Mutating a nanobody against a Blastopirellula DUF5069 domain-containing protein

The target, a DUF5069 domain-containing protein from Blastopirellula: MTDSDFFLDDGYFETGHISALDGVHGELHFVYRPMIHADKEAYYELAKRADVAPTTAIATFVTRHLQEWSLARPIEVEQVERLRPRLLERLFYIVMGEIASDQEATDLKN

The starting nanobody, numbered sequentially along its chain: EVQLVESGGGLVQAGGSLRLSCVASGIITNDNGMAWYRQPPGNERDWVATIYRNAALYADSVKGRFTVSRDNAKNTLYLQMNSLEPEDTATYYCWDRKRDIWGQGTLVTVSS

Modelled complex:
């Protein structure tokens, strides 16, 4: 067991993978820092604002928490907003720690 | 300004190996994510691998055959390519995402 099974200290990151969904979006590999409770509170405060679009609030926090991705675009709010909706939704829930990312292709049965 | 120069490409038979290098003219660090892309003839650039700190990420098509690494003391990014297949034929580029700088590429041709 490692300390990171329990704590998200500064500088911690994880790797993530979202498999392609045929006809919907391509494959994504990424490095991210999972949100801690304070990050979730900040997201909810931003998302409550009437002058902030829901997608912009999501993209803002995805951008803050991504360290790398497998796309040849800069990691910026405007680029993250342009992700296919199902891909952005999954990426956000992974970054929030609500769902696990997909397993690597070599780990699938088999 | 930082420049990236790839080398190590060439002609190799299927099943063979090559090691590509990408030398940066400036300092790179573990916090500076770096990537390999490739452009097969007549196609768009495809992501191959990324290294960030102690993590390496690979496209499904190369996982288990390619290894990305770096030597920060030499400002050099490496791509070890084993078990090469004709489908790996492409021009290989390194990319510094933080600086948005691409190298000029090195050609890899894998013959069957």
């Amino acid at each position: 067991m490692t300390d990171s099974d329990f704590f998200l200290d500064d500088g911690y990151f994880e790797t993530g993978h979202i498999s392609a969904l045929d006809g919907v979006h391509g494959e994504l590999h990424f490095v991210y820092r999972p949100m801690i409770h304070a990050d979730k509170e900040a997201y909810y405060e931003l998302a409550k604002r009437a002058d902030v679009a829901p997608t912009t609030a999501i993209a803002t926090f995805v951008t803050r928490h991504l360290q790398e991705w497998s796309l040849a675009r800069p990691i910026e709010v405007e680029q993250v907003e342009r992700l296919r909706p199902r891909l952005l939704e999954r990426l956000f829930y992974i970054v929030m720690g609500e769902i696990a990312s997909d397993q690597e292709a070599t780990d699938l049965k088999n | 300004e930082v420049q990236l120069v790839e080398s190590g490409g060439g002609l190799v038979q299927a099943g063979g190996s090559l090691r590509l290098s990408c030398v940066a003219s400036g300092i790179i660090t573990n916090d500076n994510g770096m990537a390999w892309y490739r452009q097969p003839p007549g196609n768009e650039r495809d992501w191959v691998a990324t290294i960030y700190r102690n993590a390496a990420l690979y496209a499904d098509s190369v996982k288990g055959r390619f290894t990305v690494s770096r030597d920060n003391a030499k400002n050099t990014l490496y791509l070890q390519m084993n078990s090469l297949e004709p489908e790996d034929t492409a021009t290989y580029y390194c990319w510094d995402r933080k600086r948005d700088i691409w190298g000029q590429g090195t050609l890899v041709t894998v013959s069957s």

Nothing here is measured in a lab: every structure and every outcome is a model's prediction.

1. What does G33R/T50I/A55V do to the starting nanobody? Result: It is expected to hurt badly, and the start remains the incumbent. In CDR1, G33 hydrogen-bonds through its backbone to the target's E68; in CDR2, T50 rests against that glutamate and A55 against the target's F13. The model cannot place the variant reliably. All three side chains grow, so crowding is plausible, but none can be singled out.

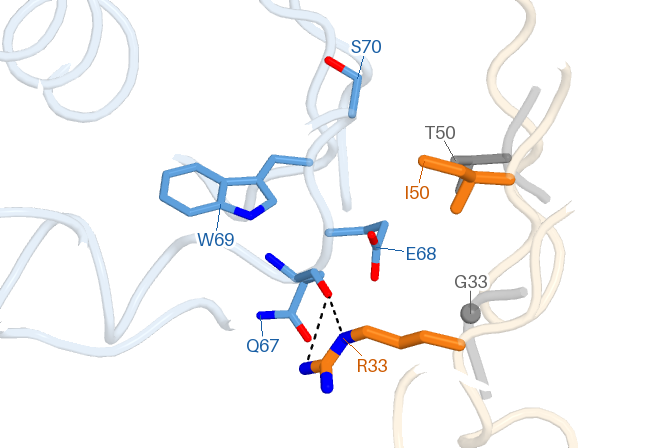
G33R and T50I near target Q67, E68, W69 and S70, with old side chains gray, new ones orange and target residues blue. Each close-up shows one of several predicted models, with close polar atoms joined by dashes; only those that persist from model to model count as bonds in the text.

2. How does G33K/Y52I/W95E fare? Result: By the model, it is far less likely to bind. The nanobody's Y52, in CDR2, lies against target F13, V31, Q67 and E68 and hydrogen-bonds to Q67, while W95, in CDR3, covers target A72. Both aromatic rings go as a lysine arrives near the target's E68, and no dependable complex emerges.

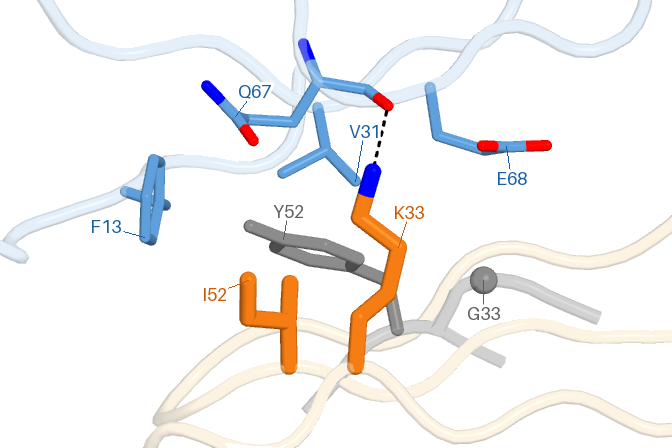
Y52I and G33K beside target F13, V31, Q67 and E68.

3. What comes of Y52F/A55G/L57G, all in CDR2? Result: These mutations are expected to hurt severely. The nanobody's L57 normally lies across the target's strand residues T15, H29, F30 and V31. The variant gives up that side chain, the methyl beside target F13 and the hydroxyl of its own Y52. Its position on the target becomes uncertain, and the losses cannot be weighed separately.

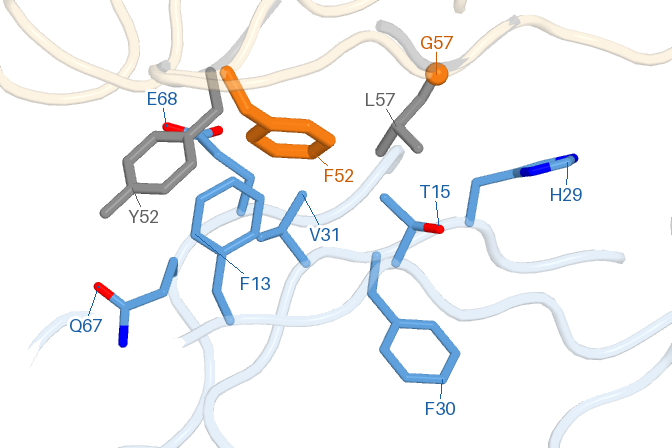
Y52F and L57G, overlaid on the earlier pose, with target F13, T15, H29, F30, V31, Q67 and E68.

4. What does Y52I do alone? Result: The model makes it much less likely to bind and finds no reliable placement. Isoleucine is hydrophobic, but probably cannot replace the broad ring that spans target F13, V31, Q67 and E68, and it has no hydroxyl for Q67. This mutation could by itself account for trial 2.

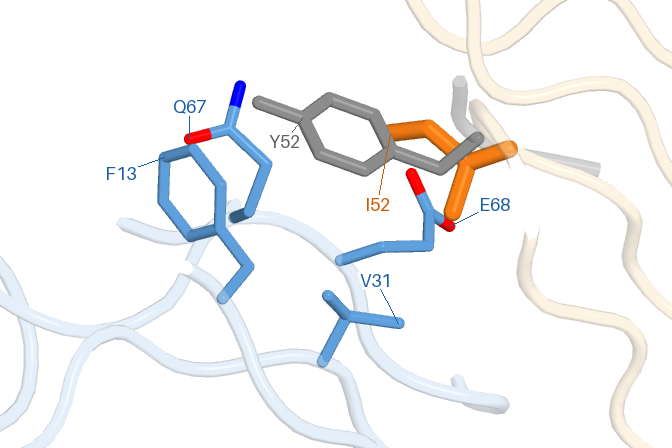
Y52I among target F13, V31, Q67 and E68.

5. How does R53K/A59L/D100Q compare with the incumbent? Result: It is expected to help, and becomes the new incumbent. In CDR2, K53 keeps arginine's contact with target F13 but not its hydrogen bond to the G11 backbone, and L59 reaches target E27 where alanine had no lasting contact. In CDR3, Q100 grazes target A72 and P74. The nanobody also gains hydrogen bonds from D60 to target H17 and from R97 to the backbone of target W69 and L71. Its G33 and Y37 lose their bonds to target E68 and L71 respectively, and its Y52 leaves F13. Added surface and one less negative charge may suit this acidic target, but the credit is shared.

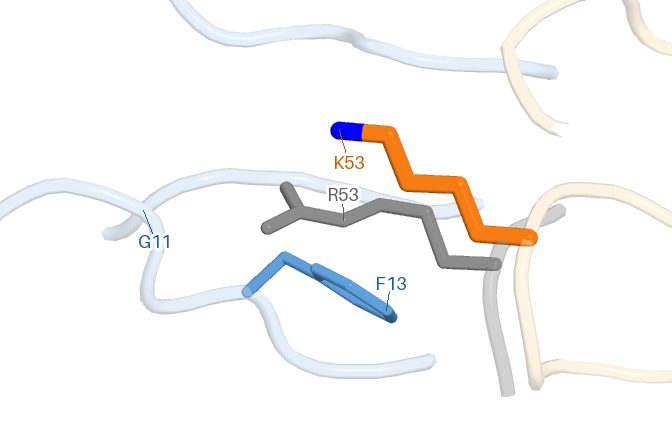
R53K beside target G11 and F13.

6. What happens with N54Y in CDR2? Result: It is expected to make little difference, so the incumbent stays. Asparagine only brushes the target's F13, whereas tyrosine settles against it. Pairing aromatic rings is often favorable, yet this fuller contact brings no predicted gain.

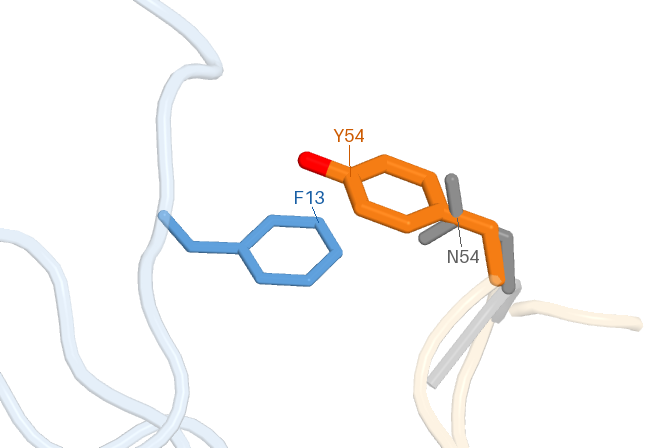
N54Y next to target F13.

7. What about T50I/Y58E/L59I in CDR2? Result: This variant is far less likely to bind, by the model, which cannot settle on a complex. The nanobody's T50 had touched target E68, its Y58 backbone had hydrogen-bonded to H29, and its L59 had met E27. Glutamate keeps the backbone atoms but adds negative charge near an acidic surface. That may matter, as may either isoleucine.

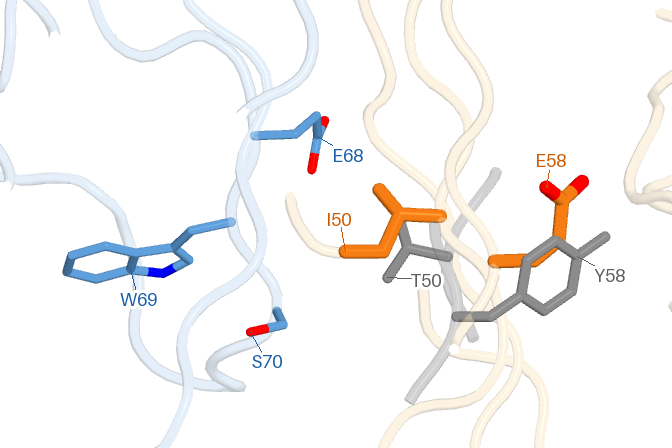
T50I and Y58E with target E68, W69 and S70.

8. How does G33S in CDR1 turn out? Result: By the model it is more likely to bind, and it takes over as incumbent. Glycine by now hardly meets the target's E68, whereas serine sits against it and forms a hydrogen bond. A small hydroxyl donor seems well matched to this carboxylate. The nanobody's R97 also gains a bond to the backbone of target A72, although its Y52 loses the bond to Q67 and its W102 leaves A72.

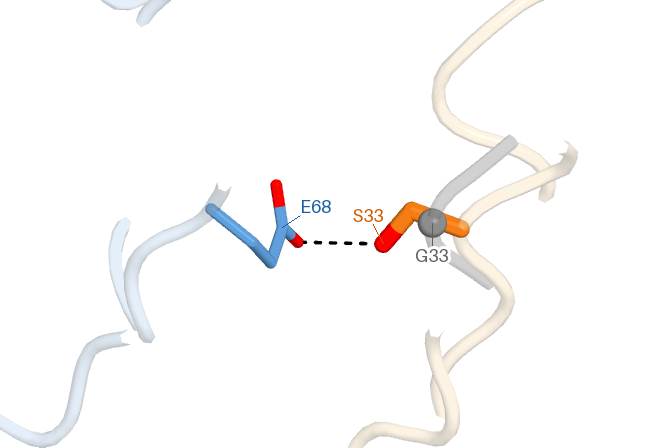
G33S beside target E68.

9. What is the effect of N54M/A55G/Y58V in CDR2? Result: The set is expected to hurt greatly, with no trustworthy docking. In the incumbent, N54 rests on target F13, A55 skims target F13, T15 and V31, and Y58 bonds through its backbone to target H29. These modest contacts do not readily explain so large a drop; the loop's own shape may be disturbed.

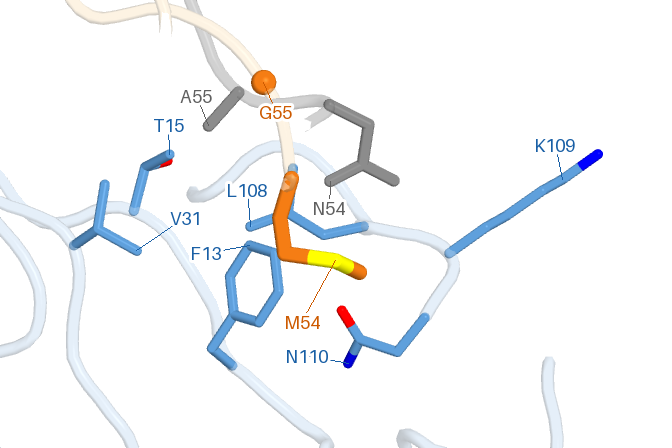
N54M and A55G, overlaid on the earlier pose, with target F13, T15, V31, L108, K109 and N110.

10. How does CDR2 respond to T50I/Y52T/N54H? Result: The nanobody becomes much less likely to bind, by the model. Its I50 touches target E68 and S70, T52 keeps contact with E68 but leaves V31, and H54 meets F13 and Q67. Both T52 and H54 hydrogen-bond to the target's Q67. However, the nanobody's K53 loses target F13, Y58 loses its bond to H29 and L59 loses E27. The new bonds apparently cannot make up for a looser fit along the loop.

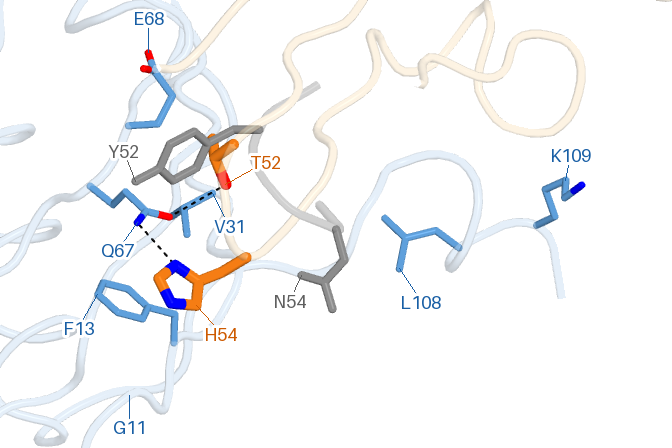
Y52T and N54H with target G11, F13, V31, Q67, E68, L108 and K109.

11. Where does Y52I/L57N/L59S lead? Result: A large loss in predicted binding follows, and the model cannot position the variant with any certainty. Polar side chains replace the leucines covering the target's T15, H29, F30 and V31 patch and its E27. Y52I was already damaging alone in trial 4, so this says little about the other two mutations.

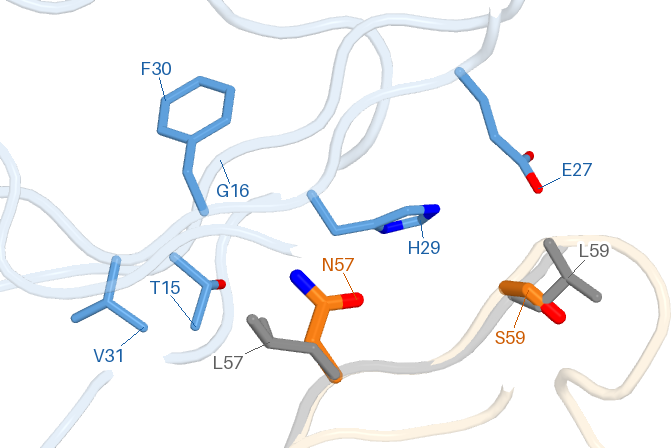
L57N and L59S, overlaid on the earlier pose, with target T15, G16, E27, H29, F30 and V31.

12. What does L57V do by itself? Result: It is expected to hurt sharply, leaving no reliable complex. Valine is still hydrophobic, but it is a carbon shorter and branches next to the backbone. It probably cannot fit across target T15, H29, F30 and V31 as leucine does.

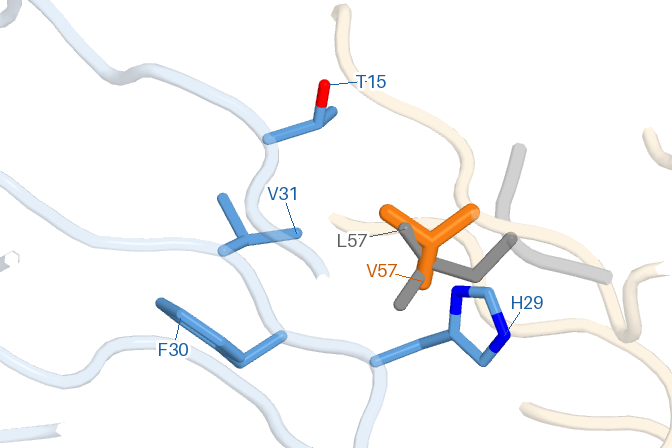
L57V facing target T15, H29, F30 and V31.

13. What follows from N54T/A56L/Q100N? Result: The combination is expected to help and is carried forward as the incumbent. In CDR2, T54 meets the target's F13 more lightly than asparagine did. Nanobody positions 56 and 100 make no persistent contact before or after. The contacts do not explain the gain, and no one mutation can claim it.

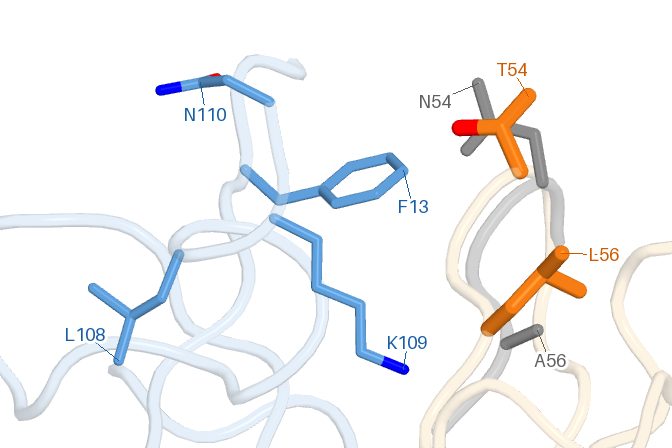
N54T and A56L with target F13, L108, K109 and N110.

14. What does the model make of S33D/L59F/R97L? Result: It rates the variant far less likely to bind and cannot dock it convincingly. In CDR3, R97 had formed a salt bridge with target E68 and hydrogen bonds to the backbone of W69, L71 and R73, none of which a leucine side chain can make. The nanobody's D33 would put a like charge beside E68, and its F59 adds bulk near target E27. Any of these could contribute.

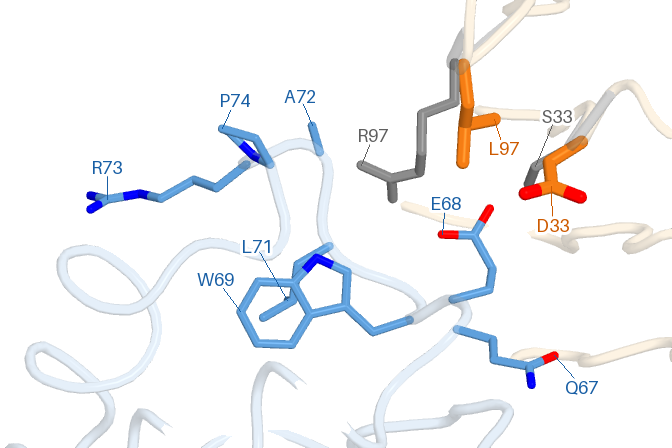
R97L and S33D, overlaid on the earlier pose, with target Q67, E68, W69, L71, A72, R73 and P74.

15. How does L57F perform? Result: This single mutation is expected to hurt a great deal. Phenylalanine touches the same target residues as leucine, T15, H29, F30 and V31, but the nanobody's D60 loses a hydrogen bond to H29. The contacts explain only part of the drop; the larger, flat ring may fit the patch poorly.

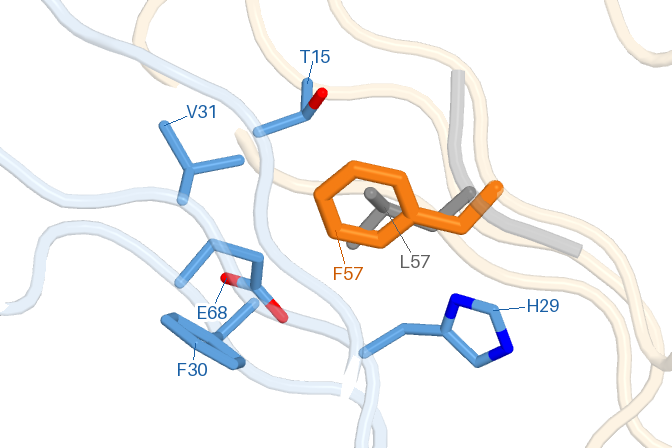
L57F with target T15, H29, F30, V31 and E68.

16. What is the outcome of T50Q/L59V/R97A? Result: Binding is much less likely, by the model, and the arrangement is left in doubt. Alanine cannot supply the salt bridge to target E68 or arginine's bonds to the neighboring backbone. That is a plausible cause, but the nanobody also changes beside E68 at position 50 and beside target E27 at position 59.

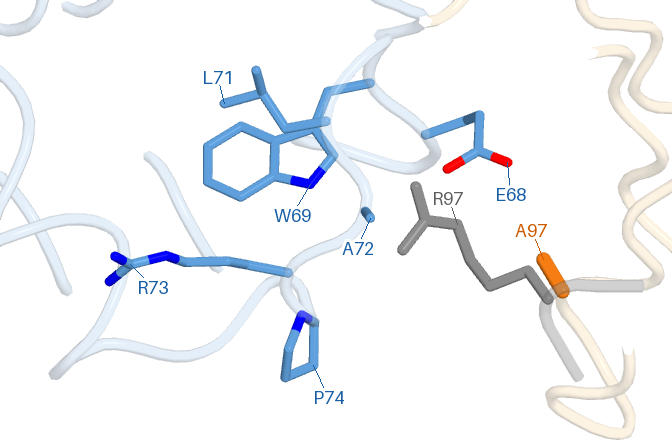
R97A, overlaid on the earlier pose, with target E68, W69, L71, A72, R73 and P74.

17. How does T54L/L57I/R97T measure up? Result: It is expected to hurt heavily, with no credible placement. The nanobody's position 54 only skims target F13, but the other two mutations alter extensive contacts. Isoleucine reshapes the side chain over target T15, H29, F30 and V31, and threonine lacks arginine's charge and reach toward E68. Their shares are unknown.

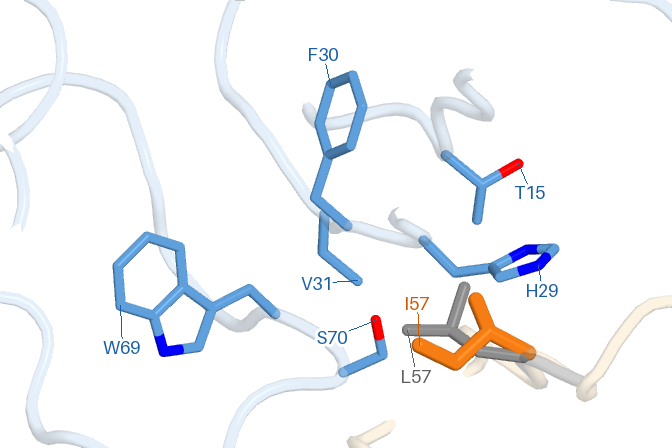
L57I, overlaid on the earlier pose, with target T15, H29, F30, V31, W69 and S70.

18. What does W95D change in CDR3? Result: It is expected to hurt, though more moderately. Tryptophan covers the target's A72, while aspartate holds no contact. The nanobody's Y37 and R97 also lose hydrogen bonds to the backbone of target A72 and R73 respectively, and its T50 leaves E68. The large ring may help seat this target loop against its other partners.

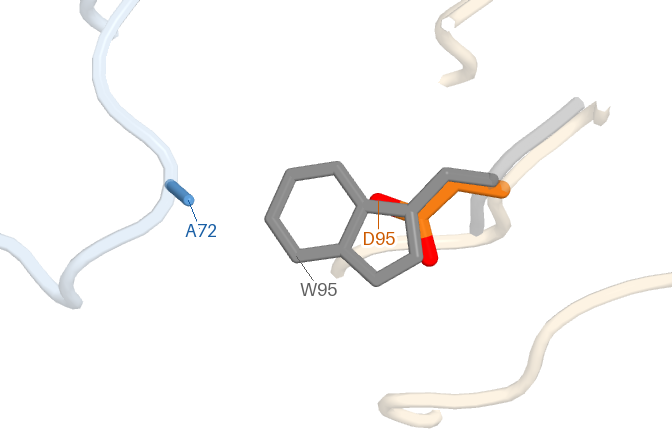
W95D near target A72.

19. What does L57G do on its own? Result: The variant is far less likely to bind, by the model, which finds no dependable position for it. Glycine offers no side chain to cover target T15, H29, F30 and V31. Together with the valine and phenylalanine results, this suggests that the patch needs leucine's particular size and shape.

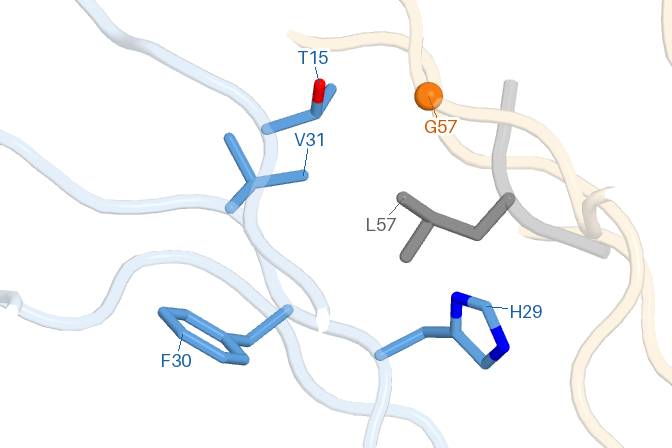
L57G opposite target T15, H29, F30 and V31.

The best design is the incumbent from trial 13, which carries G33S/R53K/N54T/A56L/A59L/D100N. By the model it is far more likely to bind than the start, and its interface is predicted with confidence.

Its sequence: EVQLVESGGGLVQAGGSLRLSCVASGIITNDNSMAWYRQPPGNERDWVATIYKTALLYLDSVKGRFTVSRDNAKNTLYLQMNSLEPEDTATYYCWDRKRNIWGQGTLVTVSS

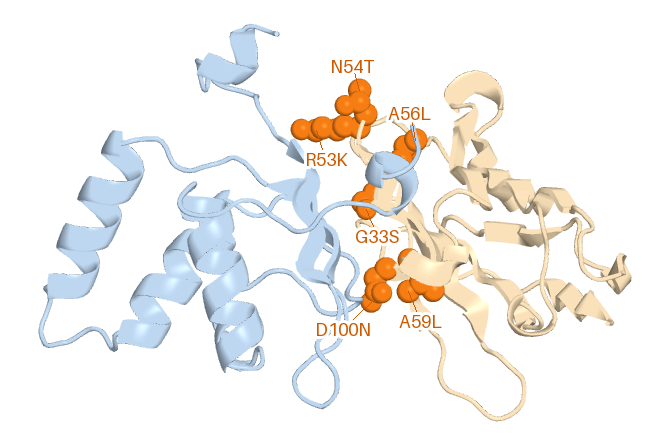
The whole final complex, with the target pale blue, the nanobody pale orange and side chains that differ from the start as orange spheres.

The predictions favor a binder that covers the target's strands and satisfies its E68. On the strands, they favor leucine at nanobody position 57, over target T15, H29, F30 and V31, and tyrosine at 52, against target V31, Q67 and E68. Around E68, they favor a small hydrogen-bond donor, serine, at nanobody position 33. Threonine at 50 and arginine at 97 also look worth keeping, the arginine pairing with E68 and bonding to the adjacent loop backbone, though neither is ever changed alone. Tryptophan at nanobody position 95 suits target A72.

In supporting roles, the nanobody's K53 meets target F13, L59 meets E27, and the Y58 backbone bonds to H29. In its framework, Y37 bonds to the backbone of target A72, W47 lies against H29 and S70, K63 touches T106, and D60 bonds to H17 and H29 despite the like charges of E27 and E104 nearby. Nanobody position 54 appears more tolerant.

The predictions argue against shrinking or enlarging the nanobody's L57, trading its Y52 ring for a smaller side chain, or putting an acid in place of its W95. On weaker evidence from combined mutations, they also disfavor losing its R97 or placing a charged residue at its position 33.